# Fitting a nanobody to a HicA family toxin

The surface covered by this nanobody belongs to a bacterial HicA family toxin, from a type II toxin-antitoxin system. It spans a group of strands bearing a tryptophan, a loop with arginine and histidine, and a helix that presents leucines and another histidine.

Target sequence: MKRIDLLKAIEKMGCVLIRHGGRHDWYQNPKTKVSQPVPRHREIKEPLARHIIKLLGNPDDDESTSKPR

Starting nanobody: QVQLVESGGGLVQPGGSLRLSCAASGFTSDYYAVNWYRQVPGQGLEWVTSIDDEGFSAYADSVKGRFTVSRDNPKSTVSLQMNSLKPEDTGVYYCMALDYDYDGEEHWGQGTQVTVSS

A model of the two together, with the target as the first chain:
């Protein structure tokens, strides 16, 4: 998966950039407060991209929840 | 084979401290992120903290200021220093490594029990 497509996917879920790191940009889902580093590589391995999307995604709740489960 | 082993759990009084360790082996490089999760019986996993290969970290609001994650890449060890522990911190703590270099997969430890009770 191209990095730009991964960023589009997580931004569609409402995730925002919270920090530039050395080799990573850190993203957070503001609904869950979960934060994960996203690699700066142009190409990201498909399993890695799927896990990042899963970790930053909303599990069962819609955007109205104030707490992750 | 990639293997993660947590240690350092135990019983502690409220206000006390514990230091958990996550020993990682079988990775081809230091290029993986480590997450700590915890689980109260009957509830889902709660994200606690993440740390990348360079030592940058982020924390859940519930633990920010009390917990510190750190990493020793030469020893392949990630530590979670837990201070000012509260009963609501009780649970099974898991480390998970997300491999950014080799397979892109999640690798989970078996968990270590932390109990905060008088």
């Amino acid at each position: 998966m191209k990095r730009i497509d991964l960023l589009k996917a997580i931004e569609k879920m409402g995730c925002v950039l919270i920090r530039h790191g050395g080799r990573h940009d850190w993203y957070q889902n503001p609904k869950t407060k979960v934060s994960q580093p996203v690699p700066r590589h142009r190409e990201i391995k498909e399993p890695l991209a799927r896990h990042i999307i899963k970790l930053l995604g909303n599990p069962d709740d819609d955007e109205s929840t104030s707490k992750p489960r | 084979q990639v293997q993660l082993v947590e240690s350092g759990g135990g019983l502690v009084q409220p206000g006390g401290s514990l230091r958990l360790s996550c020993a990682a082996s079988g990775f081809t490089s230091d290029y993986y992120a480590v997450n700590w999760y915890r689980q109260v019986p009957g509830q889902g996993l709660e994200w606690v903290t993440s740390i990348d290969d360079e030592g940058f970290s982020a924390y859940a609001d519930s633990v920010k200021g009390r917990f510190t994650v750190s990493r020793d890449n030469p020893k392949s060890t990630v530590s979670l220093q837990m201070n000012s522990l509260k009963p609501e911190d009780t649970g099974v703590y898991y480390c998970m490594a997300l491999d950014y270099d080799y397979d892109g997969e999640e690798h989970w430890g078996q968990g270590t029990q932390v109990t905060v009770s008088s």

Numbering is sequential along each chain and follows no antibody scheme. At the start, the binder's CDR2 loop lay over target W26, CDR1 reached target R23 and H24, and CDR3 extended from target P37 to the helix at L48, H51 and L55. All structures and binding outcomes here are model predictions, and experiments might show something different. Each variant was made from the best design so far, and its edits were kept only if it improved on that design.

## 1. D101A

Computed against the target, D101A came out level with the starting design and was not kept. This CDR3 aspartate only grazed target K45, as did the alanine, so its negative charge seems to have contributed little.

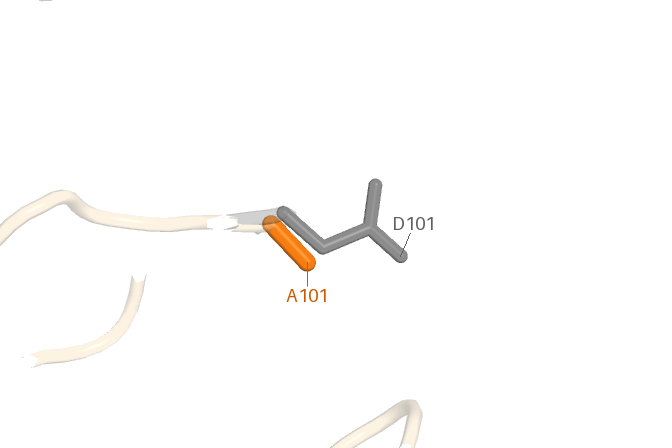
D101A, with the old side chain gray and the new one orange; target residues, blue in the close-ups, are too distant to be drawn here. These views use one predicted model apiece and draw its polar contacts as dashes; the discussion ignores those that don't recur across predictions.

## 2. I51L/D52S

Two edits were made in CDR2, I51L/D52S, and the predicted outcome was a decline in binding. Binder D52 had hydrogen-bonded to target H24 and W26 and rested against W26 and P37, while binder I51 hardly reached the target. The variant could not be placed reliably. Loss of the aspartate is the likelier cause, though the edits were not separated.

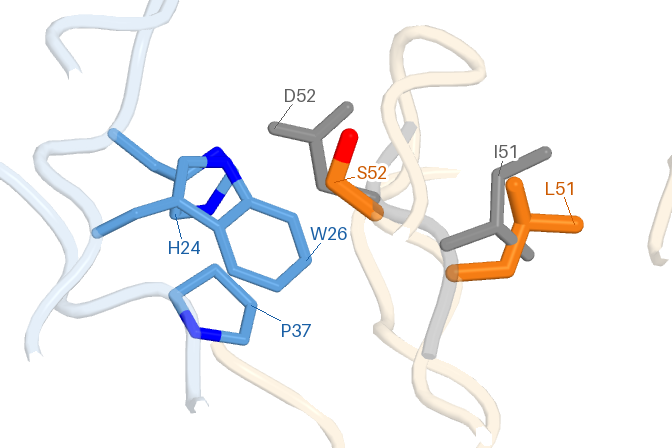
I51L/D52S with target H24, W26 and P37.

## 3. L98I

The L98I variant's modelled engagement with the target faded. Both isomers sat against target L48 and H51 from this CDR3 position, but binder M96 lost its contact with target L55, and hydrogen bonds changed elsewhere. Isoleucine branches closer to the backbone, which may have altered how CDR3 settled on the helix.

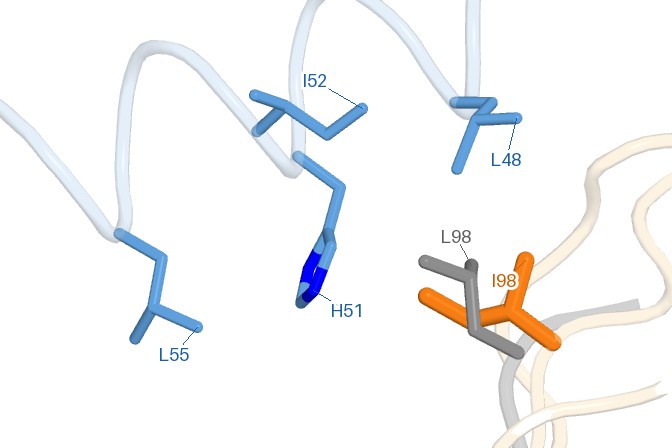
L98I with target L48, H51, I52 and L55.

## 4. Y31R/N35T

It seemed that Y31R/N35T, in CDR1, left predicted affinity lower. Binder Y31 had lain against target R23 and H24 and hydrogen-bonded to H24 and H41. Arginine lost those bonds and brought a positive charge close to target R23. Threonine at binder position 35 lost the hydrogen bond to target Q36, so either edit could have done harm.

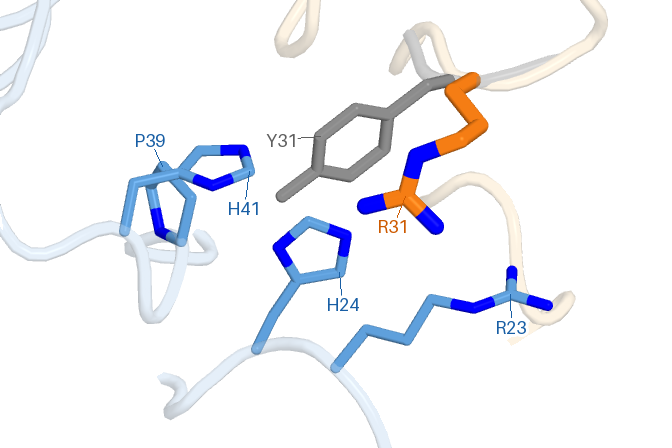
Y31R with target R23, H24, P39 and H41.

## 5. S57Y/E106M

When S57Y/E106M was introduced, the prediction was tighter binding, and both edits were carried forward. In CDR3, E106 had hydrogen-bonded to target H51 and formed a salt bridge with target K54. Methionine instead lay across target P47, L48 and H51, a plausible home for a flexible, nonpolar side chain. In CDR2, Y57 was as marginal a contact as the serine had been.

The whole binder shifted, bringing its framework Y37 onto target H51 and L55 and taking its Y31 off target H24 and H41. The gain cannot be assigned to either edit alone.

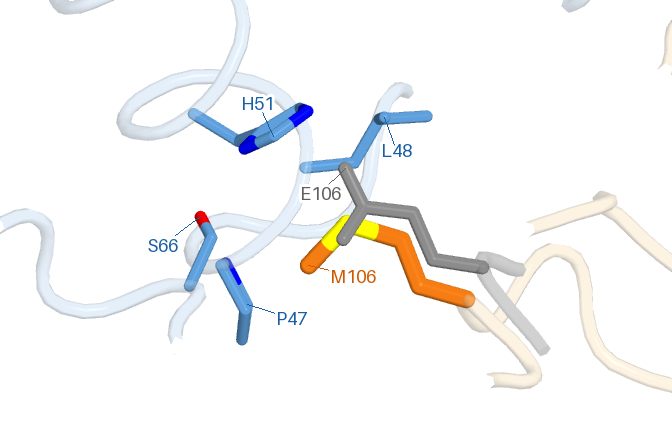
E106M, with the old binder laid onto the new pose, beside target P47, L48, H51 and S66.

## 6. Y100M/M106Y

Engineered into the best design so far, the CDR3 pair Y100M/M106Y loosened predicted binding. Binder Y100 had been resting on target P39 and H41, and methionine reached H24, P37, P39 and L48. Binder Y106, however, kept only target H51, giving up P47 and L48. Poorer coverage of the helix or the missing ring at position 100 could explain the decline.

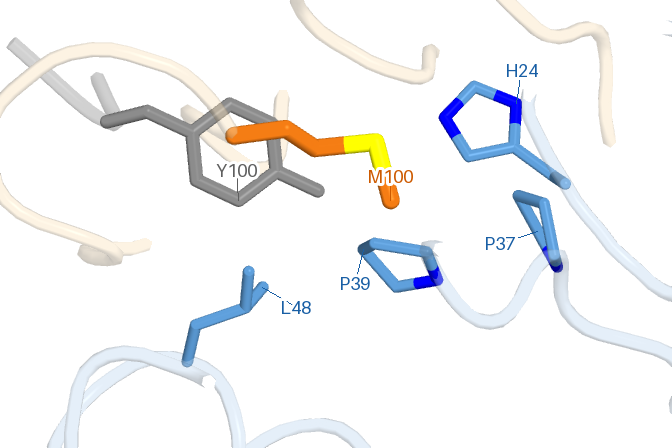
Y100M, with the old binder laid onto the new pose, beside target H24, P37, P39 and L48.

## 7. A33S/S50F

The prediction placed A33S/S50F far below the best design so far, with no dependable binding arrangement. A33 in CDR1 had touched target H24 and P37, and S50 in CDR2 had touched target W26 and P37. Phenylalanine may have been too bulky for this central spot, although added polarity at position 33 could also have mattered.

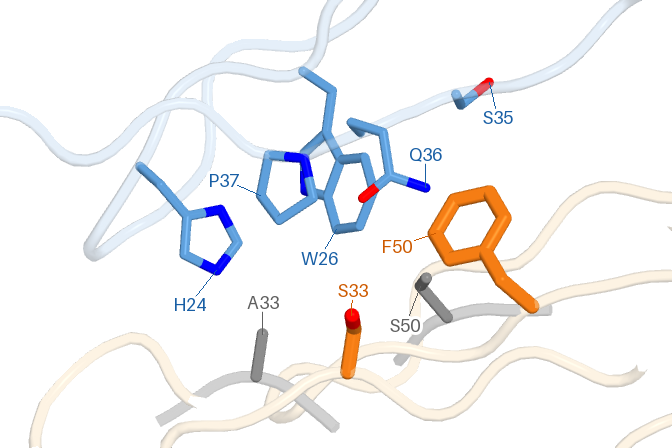
A33S/S50F with target H24, W26, S35, Q36 and P37.

## 8. F56Y/A58T

CDR2 received F56Y/A58T, and modelled binding declined. Tyrosine kept the phenylalanine's contacts with target R19 and W26, whereas threonine met target S35 in place of W26. Binder D53 also left target R23. Thinner coverage of the tryptophan is one possible cause, but neither edit was tested alone.

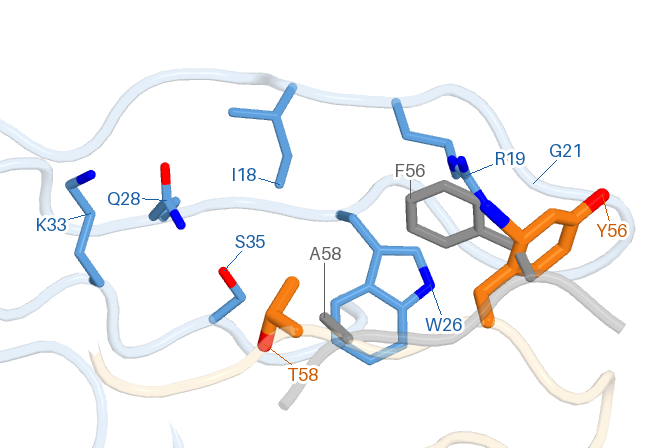
F56Y/A58T with nearby target residues, including R19, W26 and S35.

## 9. F56H

The F56H variant's engagement was predicted to remain about steady, so phenylalanine stayed. Histidine still lay against target W26, with G21 replacing R19 as its other partner. The pose moved: binder Y37 left the helix, while binder Y31 and N35 regained target H24 and Q36, respectively. These exchanges may have roughly cancelled.

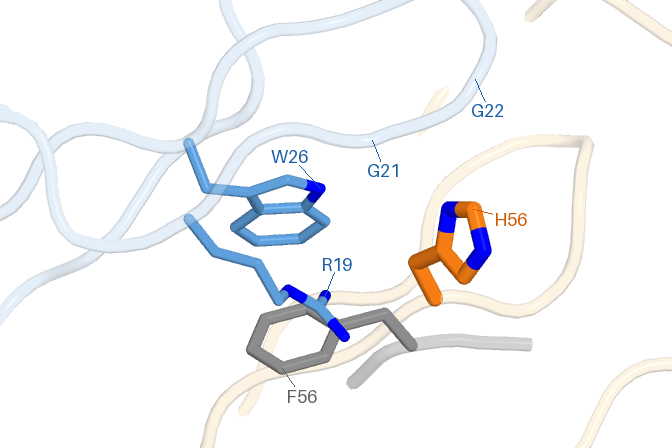
F56H with target R19, G21, G22 and W26.

## 10. Y57M/Y100P

Y57M/Y100P appeared to leave computed affinity lower. Binder position 57 went from a faint touch on target W26 to no consistent contact. Binder Y100 had leaned on target P39 and H41, but proline only skimmed R23 and H41. Proline both removes the large ring and restricts the backbone, making it the more likely culprit.

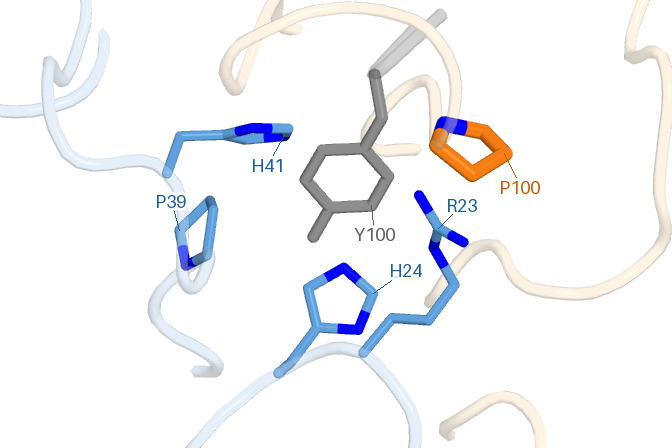
Y100P with target R23, H24, P39 and H41.

## 11. D52I/D103N

Introducing D52I/D103N gave far looser predicted binding, and the complex could not be modelled with confidence. Binder D52 had been hydrogen-bonding to target W26, which an isoleucine side chain cannot do. D103 in CDR3 had merely brushed target K45, so suspicion fell mainly on position 52.

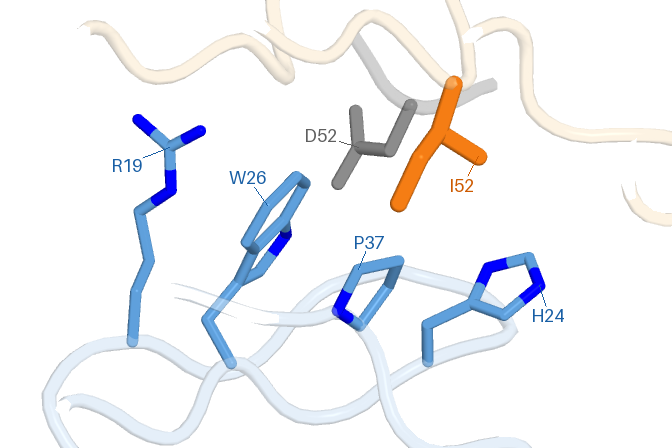
D52I with target R19, H24, W26 and P37.

## 12. D52K

Built into the best design so far, D52K greatly loosened predicted binding, again leaving no trustworthy pose. This time position 52 was isolated. A short, negative hydrogen-bond acceptor beside target W26 became a long, positive side chain near an arginine-bearing surface. Together with the serine and isoleucine variants, this suggests that the site suits aspartate's particular size and chemistry.

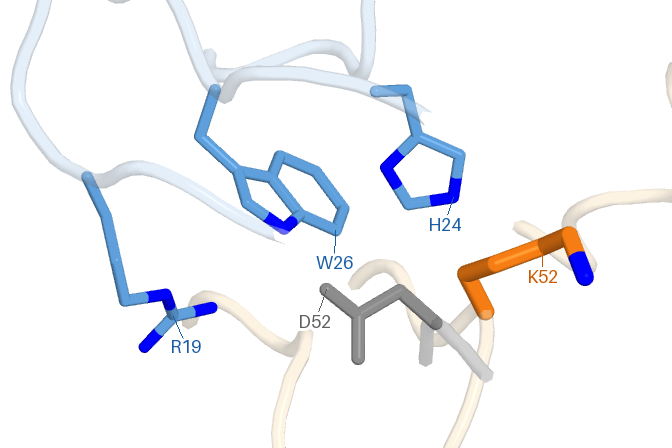
D52K with target R19, H24 and W26.

## 13. A33V/F56S

Modelling placed A33V/F56S far above the best design so far, and both edits were kept. Where binder F56 had simply rested against target R19 and W26, serine hydrogen-bonded to both and stayed in contact with the tryptophan. Both target side chains carry NH groups that a hydroxyl can pair with. Binder V33 offered a larger nonpolar group to target P37, though without alanine's contact with H24.

The pose shifted as well. Binder Y37 left the helix, and hydrogen bonds returned from binder Y31 to target H24 and from binder N35 to target Q36. Each edit's share of the gain is unknown.

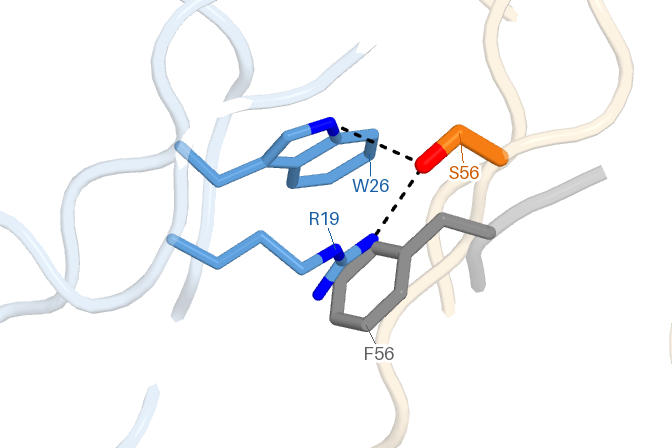
F56S with target R19 and W26.

## 14. Y31F/N35R

CDR1 was changed by Y31F/N35R, and the computed result was a steep decline in binding. Phenylalanine kept none of the tyrosine's contacts with target R23 and H24. The long arginine gave up target Q36 and reached H51 and L55 instead. Although binder Y32 gained contacts, binder S50 and Y100 lost their hydrogen bonds to the target strands, suggesting that the central polar network had been disrupted.

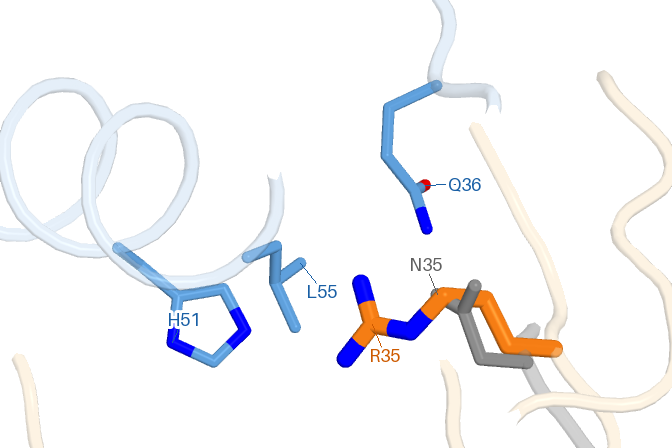
N35R with target Q36, H51 and L55.

## 15. G104Y

The G104Y variant's predicted engagement intensified, making it the best design so far. Glycine in CDR3 had offered only a backbone hydrogen bond to target L48. Tyrosine lay against target K45 and L48, and its backbone bonded to target H51. Framework D61 also gained a salt bridge with target K33. The surface covered by the new ring probably helped outweigh the packing lost at binder Y100, E105 and M106.

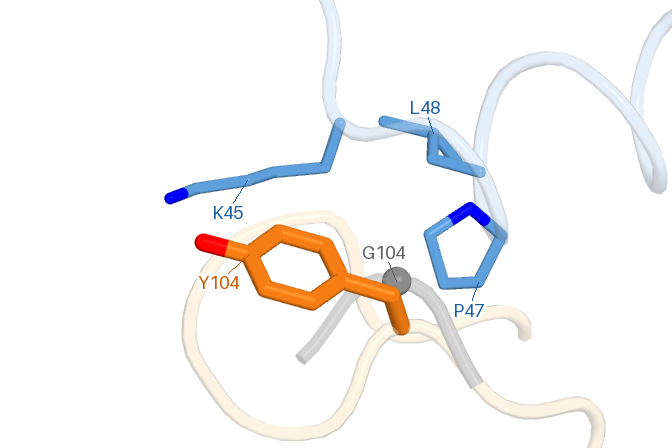
G104Y with target K45, P47 and L48.

## 16. S56G/Y57E

It seemed that S56G/Y57E left modelled affinity lower. Without the serine hydroxyl, binder position 56 lost its hydrogen bonds to target R19 and W26 and scarcely reached either. Glutamate kept position 57's backbone bond to target R19 but formed no salt bridge. The contacts point toward the missing serine, without isolating it.

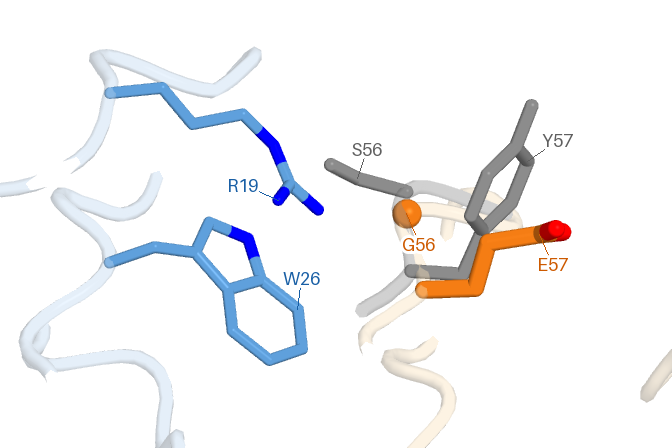
S56G/Y57E with target R19 and W26.

## 17. I51T/Y57G

With I51T/Y57G introduced, looser binding was predicted. The edited positions behaved as before, with 51 grazing target W26 and the backbone of 57 bonding to target R19. Yet the unedited binder S56 lost its hold on target W26. One or both of the larger side chains may have helped keep CDR2 in shape.

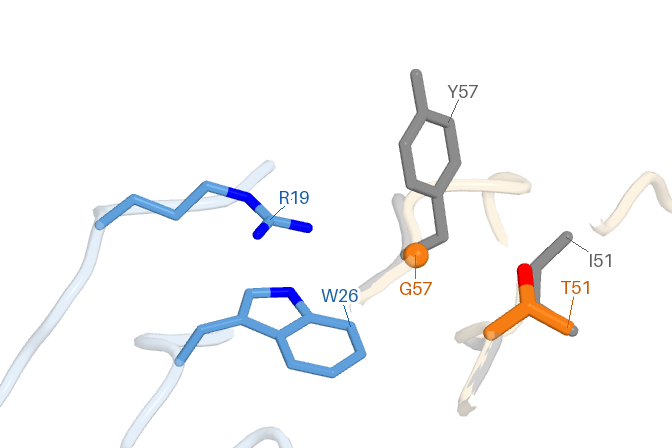
I51T/Y57G with target R19 and W26.

## 18. D99G

Placed in the best design so far, D99G roughly preserved predicted binding and was not adopted. Aspartate and glycine alike made only glancing contact with target L48 from this CDR3 position. Binder Y104 picked up target P47, with no evident benefit.

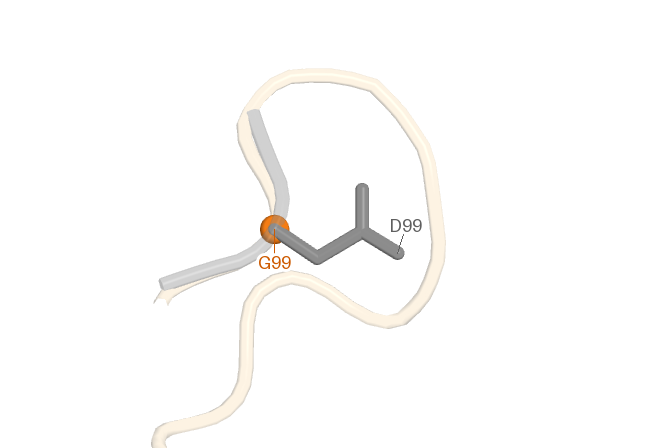
D99G, with no target residue near enough to be drawn.

## 19. Y100F

The computation put Y100F about level with the best design so far, so tyrosine remained. Phenylalanine lost the hydrogen bond to the backbone of target P37 but still fitted against target H24, P39 and L48. The ring therefore seems to have mattered more than its hydroxyl.

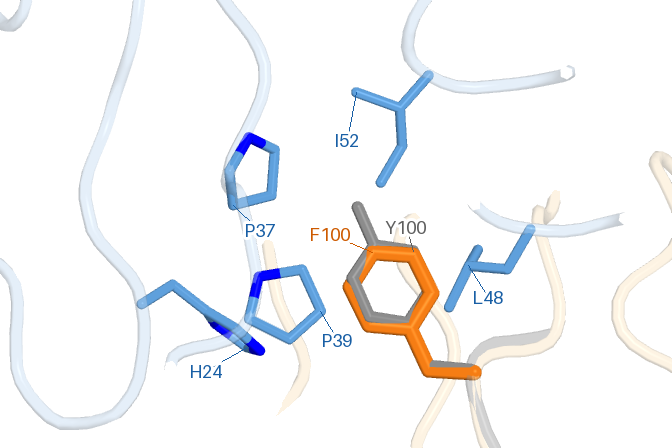
Y100F with target H24, P37, P39, L48 and I52.

## The final design

The best design overall was variant 15, carrying A33V/F56S/S57Y/G104Y/E106M. Its predicted binding was far better than that of the starting nanobody, and its interface was modelled with confidence.

Final sequence: QVQLVESGGGLVQPGGSLRLSCAASGFTSDYYVVNWYRQVPGQGLEWVTSIDDEGSYAYADSVKGRFTVSRDNPKSTVSLQMNSLKPEDTGVYYCMALDYDYDYEMHWGQGTQVTVSS

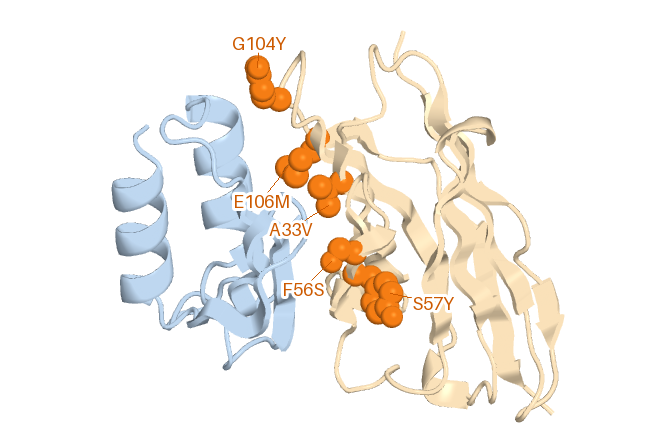
The whole final complex, with the target pale blue, the binder pale orange and the side chains that differ from the start as orange spheres.

## What this target wants from a binder

Around the target's strands and neighbouring loop, the predictions favor compact hydrogen-bonding side chains. Binder D52, beside target H24 and W26, is the clearest case. Binder S56 pairs with target R19 and W26, and binder N35 and S50 with target Q36. Binder Y31 on target R23 and H24, and binder V33 on target P37, complete this region. Apart from D52, these preferences rest on paired edits.

Toward the target's helix, the predictions favor nonpolar and aromatic binder residues: leucine over isoleucine at 98, tyrosine or phenylalanine at 100, and tyrosine over glycine at 104. Methionine at 106 was favored together with tyrosine at 57. Removing the charge at peripheral positions 99 or 101 made little difference.

The predictions argue most directly against replacing binder D52. With less certainty, they also disfavor bulk at 50, arginine at 31 or 35, proline at 100, and glycine at 56 or 57.